Q: What is the target, and how does the starting design sit on it?

A: It is a putative host attachment protein from Comamonadaceae, possibly a single domain of it.

Target sequence: MPAVEWFLVACAAHARVMQRERGMPMVQVAAFSHPQSRLKASELSDDRAGREYADRGHGGMAYEPRTDPVHKEHQRFARELADYLDEGARASAYGSLVVFAGNPFLGDLREALSDGTRRLLRTSLPVDLSHVGPAEIERRVEDELAST

Starting 94-residue minibinder: MPEVKIEVKIRTYTDENGVKMAEVTPRAPPGSPIPLYIKLVEPLDEISDIVREEWEIAKEQRPGYRFRIVEIEAINAPGLVQIFEELRKEDEDQ

This is the structural model for those sequences.
């Protein structure tokens, strides 16, 4: 029997999970938002120029040695999405997963996925479809899969 | 018309930048005839419109089902409960 398919369509601040069953139109089964990924980037743009020089400058003990705050929020969101996908995998809610996300967020997602979810992952595509509306998302997903 | 029972969790908090935030999670519990999970984290003054938009998407994709809100769990969020009471009433009028 064909498995229930899930399609994760995500960026660092927003995601939708679409479901397809044989003979049925694609439907949205989940939606997520994480605006901190955007607000922190915007708030830090002017101030971050000075901090970025400290990180590069090597002129003292002022630099930040680890992940910047914006990337930390992206990793948090990736883990939230991965947890939802893992719950679905453990519950047998889907048997096949395709991921659409632009880099570098796709990398964060792939690192966060559980082993159970990875076994159901058919492919991931570095395409950001997160701004595509629900009425158009099925067509866009089908177009992207057909070009591969 | 078959029903989808919806449980809603709502909480508010102030983020590390002092912004009032809302976390709103309507969902269909396990065993429901359709899966539905919405988790929105948005500024408090923007969340109402975004909830309504996502609610409409969910309903438009499930025309054979009537949504019934069966539980609202809210922590420090009385104004946000009103959104779902209004949605409940609108669904009853259909």
């Amino acid at each position: 029997m064909p498995a229930v398919e899930w399609f994760l369509v995500a960026c660092a601040a927003h995601a939708r999970v679409m479901q397809r069953e044989r003979g049925m139109p694609m439907v949205q089964v989940a939606a997520f938002s994480h605006p901190q990924s955007r607000l922190k980037a915007s708030e830090l743009s002017d101030d971050r120029a000075g901090r970025e020089y400290a990180d590069r400058g090597h002129g003292g003990m002022a630099y930040e040695p680890r992940t910047d705050p914006v990337h930390k929020e992206h990793q948090r969101f990736a883990r939230e999405l991965a947890d939802y996908l893992d719950e679905g995998a453990r519950a047998s809610a889907y048997g096949s997963l395709v991921v659409f996300a632009g880099n570098p967020f796709l990398g964060d997602l792939r690192e966060a996925l559980s082993d159970g979810t990875r076994r159901l992952l058919r492919t991931s595509l570095p395409v950001d479809l997160s701004h595509v509306g629900p009425a158009e998302i099925e067509r866009r997903v089908e177009d992207e899969l057909a070009s591969t | 018309m078959p029903e989808v029972k919806i449980e809603v969790k709502i909480r508010t908090y102030t983020d590390e930048n002092g912004v009032k935030m809302a976390e709103v999670t309507p969902r269909a519990p396990p065993g429901s005839p359709i899966p539905l999970y919405i988790k929105l984290v948005e500024p408090l003054d923007e969340i109402s419109d975004i909830v309504r938009e996502e609610w409409e998407i969910a309903k438009e994709q499930r025309p054979g089902y009537r949504f019934r809100i069966v539980e609202i769990e809210a922590i420090n969020a009385p104004g946000l409960v009103q959104i779902f009471e209004e949605l409940r009433k609108e669904d009853e009028d259909q």

Nothing here is measured: the structures and all effects on binding come from a model. The binder's third strand pairs with a target strand, Tyr37, Lys39 and Val41 making backbone hydrogen bonds to the target's Val29, Ala31 and Ser33. Binder Lys39 and Glu54 form salt bridges with target Glu80 and Arg16, respectively. This design is the first parent, the best so far against which a candidate is judged.

Q: The first candidate has isoleucine in place of Thr25 and aspartate in place of Gly79. Neither binder position steadily touches the target. What happens?

A: It is a better predicted binder and becomes the parent. The new residues make no steady contact either, so the interface does not explain the gain.

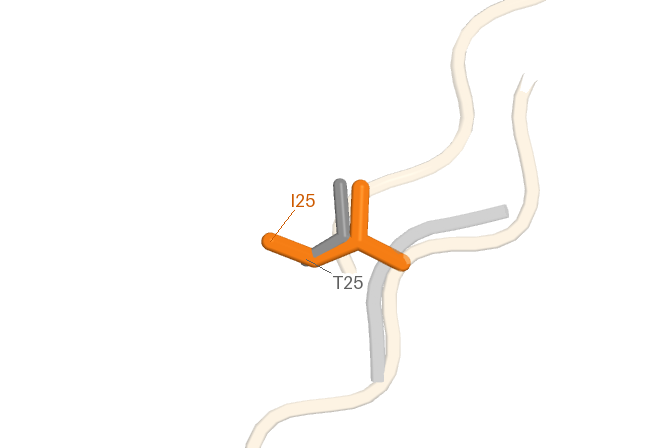
Isoleucine in place of Thr25, with no target residue near enough to draw; close-ups show old side chains gray, new ones orange and target residues blue. The close-ups each come from a single predicted structure, whose polar contacts are dashed; the discussion ignores those that don't recur across predictions.

Q: What about threonine in place of Tyr37 and tyrosine in place of Arg62? Tyr37 lies against target Phe32 and Tyr84, and Arg62 hydrogen-bonds to the backbone of target Gln28.

A: The predicted loss is large. Thr37 keeps the strand pairing but misses Phe32, while Tyr62 rests on target Val27 without the hydrogen bond. Either lost contact could be responsible.

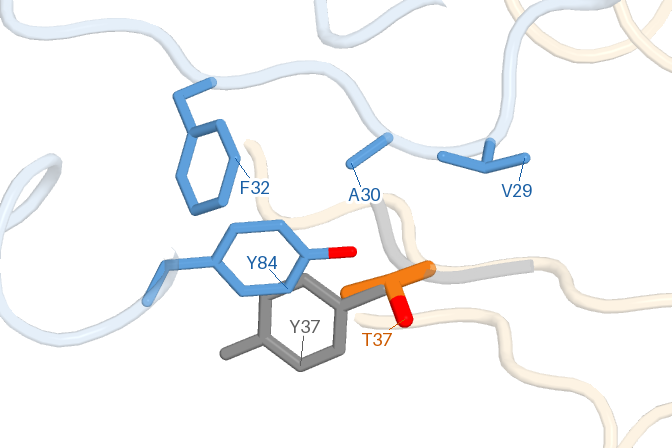
Threonine in place of Tyr37, with target Val29, Ala30, Phe32 and Tyr84.

Q: Next come asparagine in place of Pro35, leucine in place of Ile57 and leucine in place of Arg62. The originals meet target Val29, Pro134 and Gln28, respectively.

A: This candidate is much less likely to bind, by the model. Asn35 adds a hydrogen bond to target Gln19 and Leu57 still reaches Pro134, but Leu62 loses contact. Its side chain cannot donate a hydrogen bond, which may contribute.

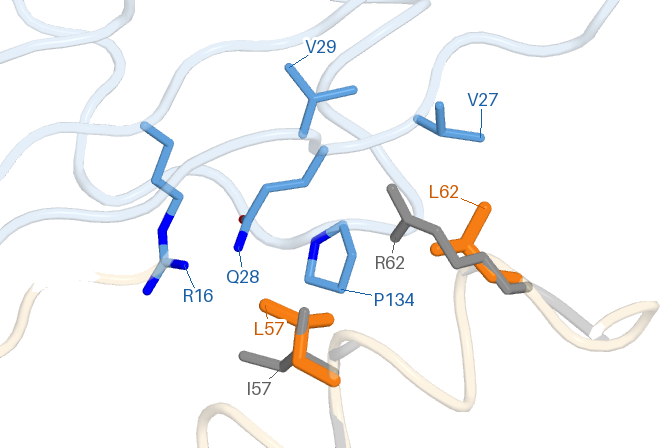
Leucines in place of Ile57 and Arg62, with target Arg16, Val27, Gln28, Val29 and Pro134.

Q: And valine in place of Leu36, methionine in place of Lys39 and methionine in place of Glu42? Leu36 grazes target Val29, Lys39 pairs with Glu80, and Glu42 hydrogen-bonds to target Ser33.

A: Together they are predicted to be very damaging, and the model cannot place the binder reliably. Methionine is uncharged, so losing the salt bridge is one plausible cause.

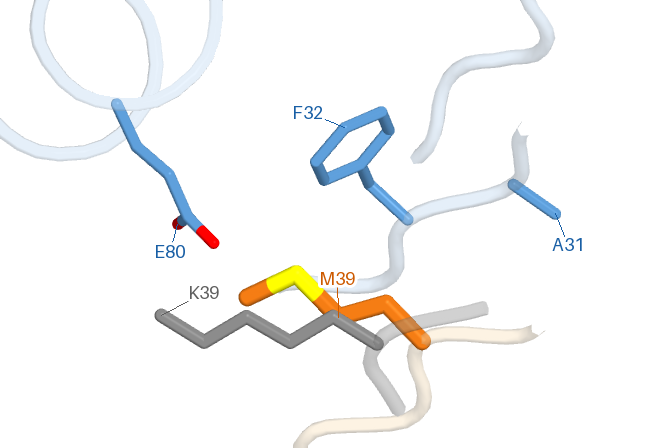
Methionine in place of Lys39, laid onto the parent's pose, with target Ala31, Phe32 and Glu80.

Q: Suppose there is aspartate in place of Tyr37, the ring against target Phe32 and Tyr84, and methionine in place of Leu40, which brushes target Ser33?

A: That gives a far poorer predicted binder. Asp37 hydrogen-bonds to Tyr84 but leaves Phe32, and binder Lys39 fits less closely against Glu80. Met40 still only brushes Ser33. A small charged group probably suits this aromatic patch badly.

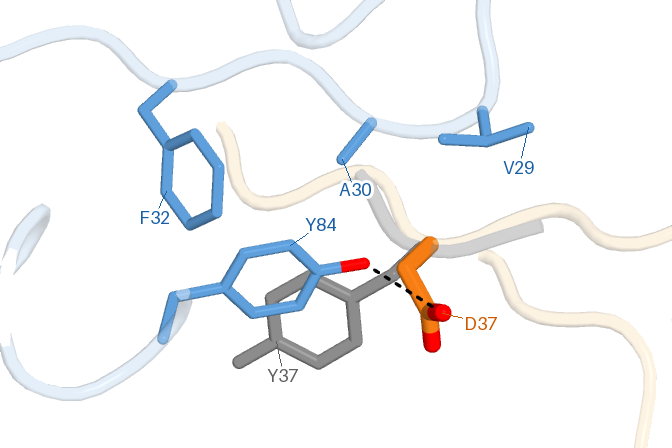
Aspartate in place of Tyr37, with target Val29, Ala30, Phe32 and Tyr84.

Q: Take tyrosine in place of Pro35, lysine in place of Ile38 and arginine in place of Glu42. Pro35 touches target Val29, Ile38 skims Ala31, and Glu42 bonds to Ser33.

A: The result is a predicted loss, and the binder sits differently. Tyr35 meets target Ala30 and the Ala31 backbone, while Lys38 and Arg42 find no steady partner. The changed pose makes the cause hard to assign.

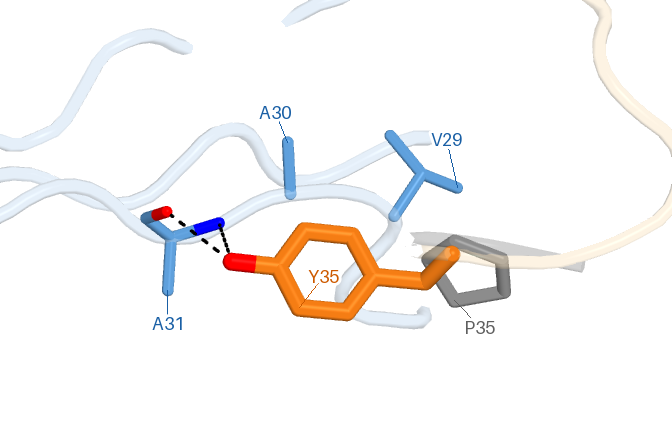
Tyrosine in place of Pro35, the old binder laid onto the new pose, with target Val29, Ala30 and Ala31.

Q: How about lysine in place of Ile38, beside target Ala31, with arginine in place of Lys39, the partner of Glu80?

A: By the model, binding becomes far less likely, with no dependable pose. Arginine preserves the charge, so charge at 39 seems insufficient by itself. Its bulkier tip, or lysine beside nonpolar Ala31, may interfere.

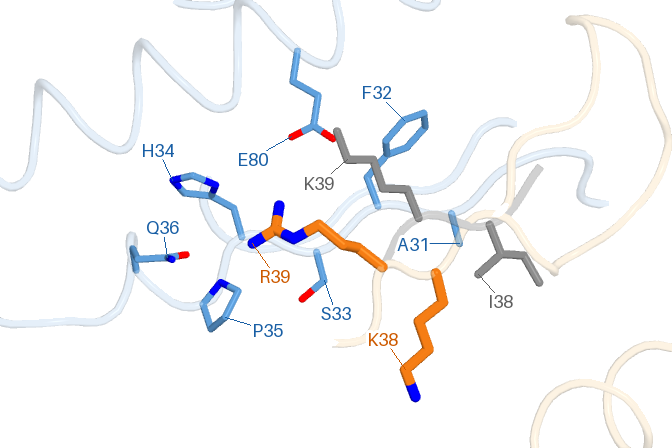
Arginine in place of Lys39 and lysine in place of Ile38, with target Ala31 through Gln36 and Glu80.

Q: Now glutamine in place of Asn17, glutamine in place of Glu42 and aspartate in place of Glu54. Asn17 has no steady contact, while the glutamates engage target Ser33 and Arg16.

A: These conservative mutations bring a large predicted loss and leave the placement uncertain. Aspartate may be too short for Arg16, or position 42 may need its charge.

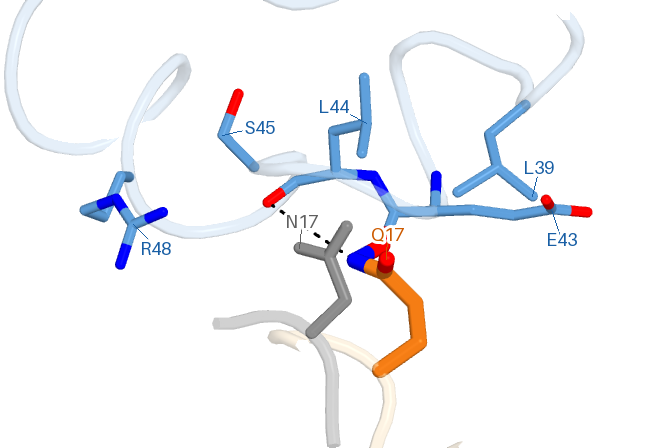
Glutamine in place of Asn17, with target Leu39, Glu43, Leu44, Ser45 and Arg48.

Q: What of phenylalanine in place of Tyr37 and asparagine in place of Lys39? The old side chains meet target Phe32 and Tyr84, and Glu80, respectively.

A: The pair is predicted to be severely damaging, and no trustworthy complex emerges. Phenylalanine keeps the ring, so suspicion falls on short, neutral asparagine, though the missing hydroxyl could also matter.

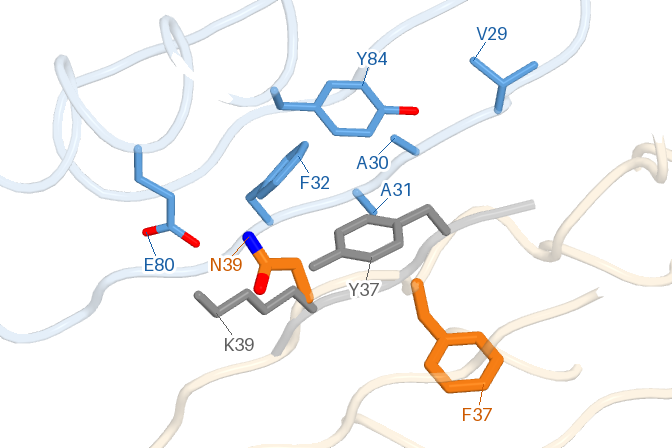
Asparagine in place of Lys39 and phenylalanine in place of Tyr37, laid onto the parent's pose, with target Val29 through Phe32, Glu80 and Tyr84.

Q: Consider alanine in place of Ile38, which skims target Ala31, and proline in place of Ser48, a helix residue without steady contact.

A: This is predicted to be advantageous, and both mutations pass into the new parent. Ala38 nestles against Ala31. Binder Leu40 also reaches Ala31 and Arg62 reaches target Val27, though Glu42 slips off target Pro35. A smaller side chain may let the strands settle closer, but Pro48, still without contact, could contribute.

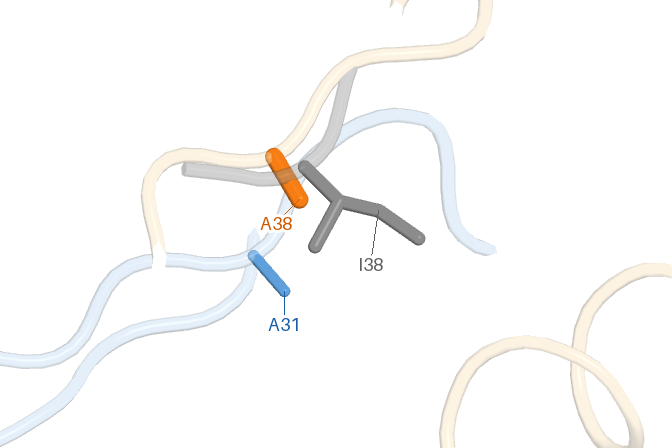
Alanine in place of Ile38, with target Ala31.

Q: Then leucine in place of Ile10, valine in place of Pro29 and glutamine in place of Arg62? Of these binder residues only Arg62 holds the target, at Val27 and the Gln28 backbone.

A: The candidate is more likely to bind, by the model, and takes over as parent. Gln62 keeps the backbone hydrogen bond that tyrosine and leucine lacked, suggesting that it matters more than charge. Binder Gln61 trades target Val27 for Pro134, while Leu40 eases off Ala31 and Glu54 off Gln28. The other two new residues make no steady contact, though they might help the fold.

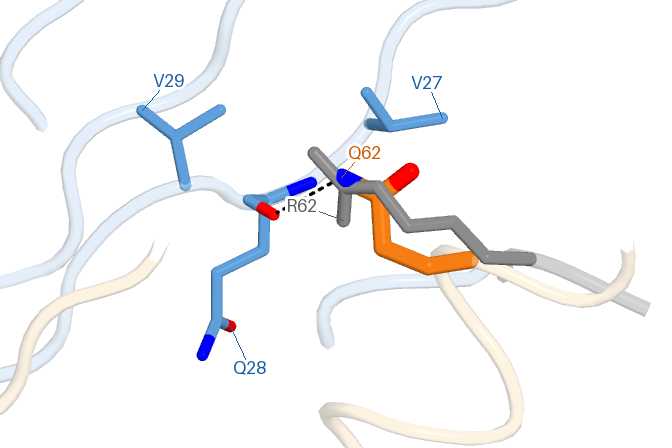
Glutamine in place of Arg62, with target Val27, Gln28 and Val29.

Q: What follows from tyrosine in place of Leu40, lightly touching target Ala31 through Ser33, and glutamine in place of Glu54, the partner of Arg16?

A: A much poorer predicted binder. Tyr40 leans on Ala31, but Gln54 loses the salt bridge and only grazes target Gln28. With the aspartate candidate, this suggests that Arg16 needs both charge and reach, though neither mutation appears alone.

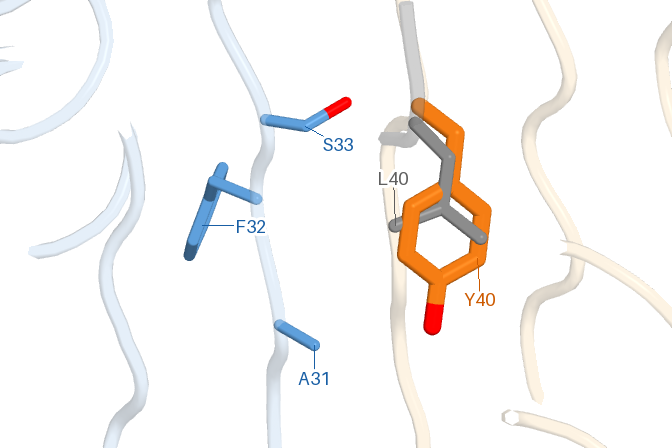
Tyrosine in place of Leu40, with target Ala31, Phe32 and Ser33.

Q: And glutamate in place of Pro35, next to target Val29, with glutamate in place of Lys39, opposite Glu80?

A: The model predicts a heavy loss. The strand pairing slips: Glu35 takes the backbone bonds to Val29 and Ala31 that Tyr37 made, and Glu39 bonds to target Gln36. Repulsion from Glu80 may drive this, and removing proline frees a backbone amide for the new pairing.

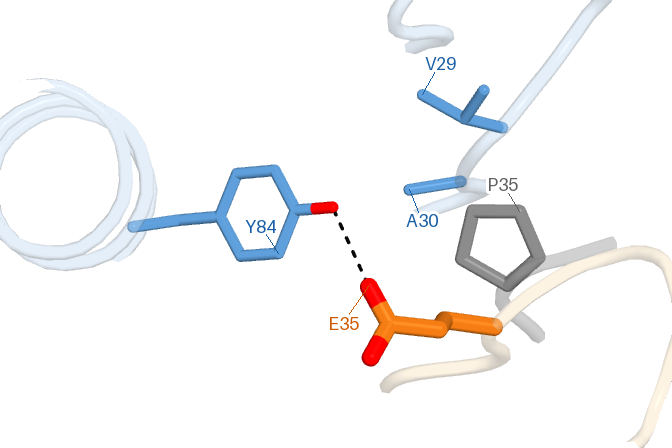
Glutamate in place of Pro35, the old binder laid onto the new pose, with target Val29, Ala30 and Tyr84.

Q: What about glutamate in place of Arg11, glycine in place of Ala38 and leucine in place of Gln82? Only Ala38 has a steady contact, with target Ala31.

A: They are predicted to be strongly damaging. The pose shifts, Gly38 hardly reaches Ala31, and the others remain out of contact. Glycine removes the methyl group and may loosen the strand.

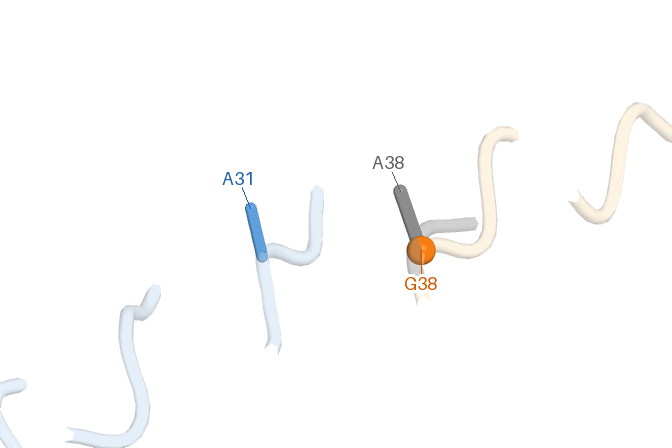
Glycine in place of Ala38, with target Ala31.

Q: And leucine in place of Arg27 with phenylalanine in place of Val41? Arg27 forms a salt bridge with target Glu87, and Val41 bonds through its backbone to Ser33 and touches target Pro35.

A: Binding is far less likely, by the model, which finds no convincing placement. Leucine cannot form the salt bridge, and phenylalanine may crowd the target's Pro35.

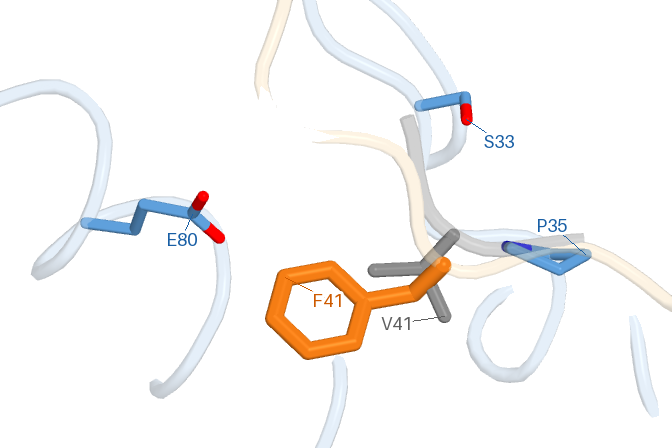
Phenylalanine in place of Val41, laid onto the parent's pose, with target Ser33, Pro35 and Glu80.

Q: Which design is best overall?

A: The parent carrying Leu10, Ile25, Val29, Ala38, Pro48, Gln62 and Asp79. It is a far better predicted binder than the start, with a confidently modelled interface.

Final sequence: MPEVKIEVKLRTYTDENGVKMAEVIPRAVPGSPIPLYAKLVEPLDEIPDIVREEWEIAKEQQPGYRFRIVEIEAINAPDLVQIFEELRKEDEDQ

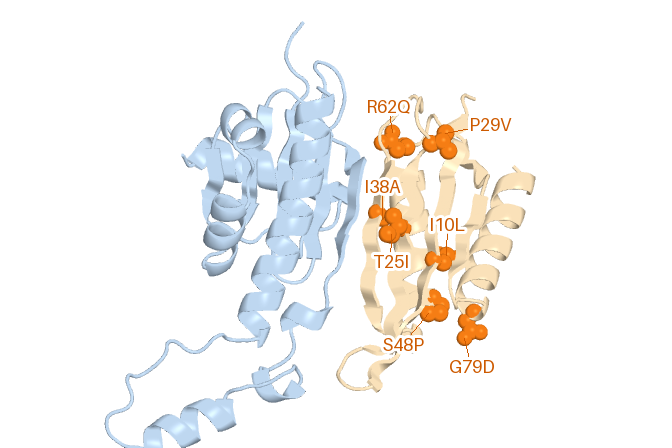
The final complex, target pale blue and binder pale orange, with side chains that differ from the start as orange spheres.

Q: What does this target want from a binder?

A: The predictions favor a strand paired with target Val29 through Ser33. Along the binder, they favor proline at 35, tyrosine at 37 against Phe32 and Tyr84, alanine at 38 against Ala31, compact valine at 41 and glutamate at 42 for Ser33. Binder Lys39, Glu54 and Arg27 complement target Glu80, Arg16 and Glu87, while glutamines at 61 and 62 bond to the Gln28 backbone.

They disfavor removing those charges, small polar residues at 37, lysine or glycine at 38, and losing the hydrogen bond at 62. Since every candidate combines mutations, each single preference remains an inference.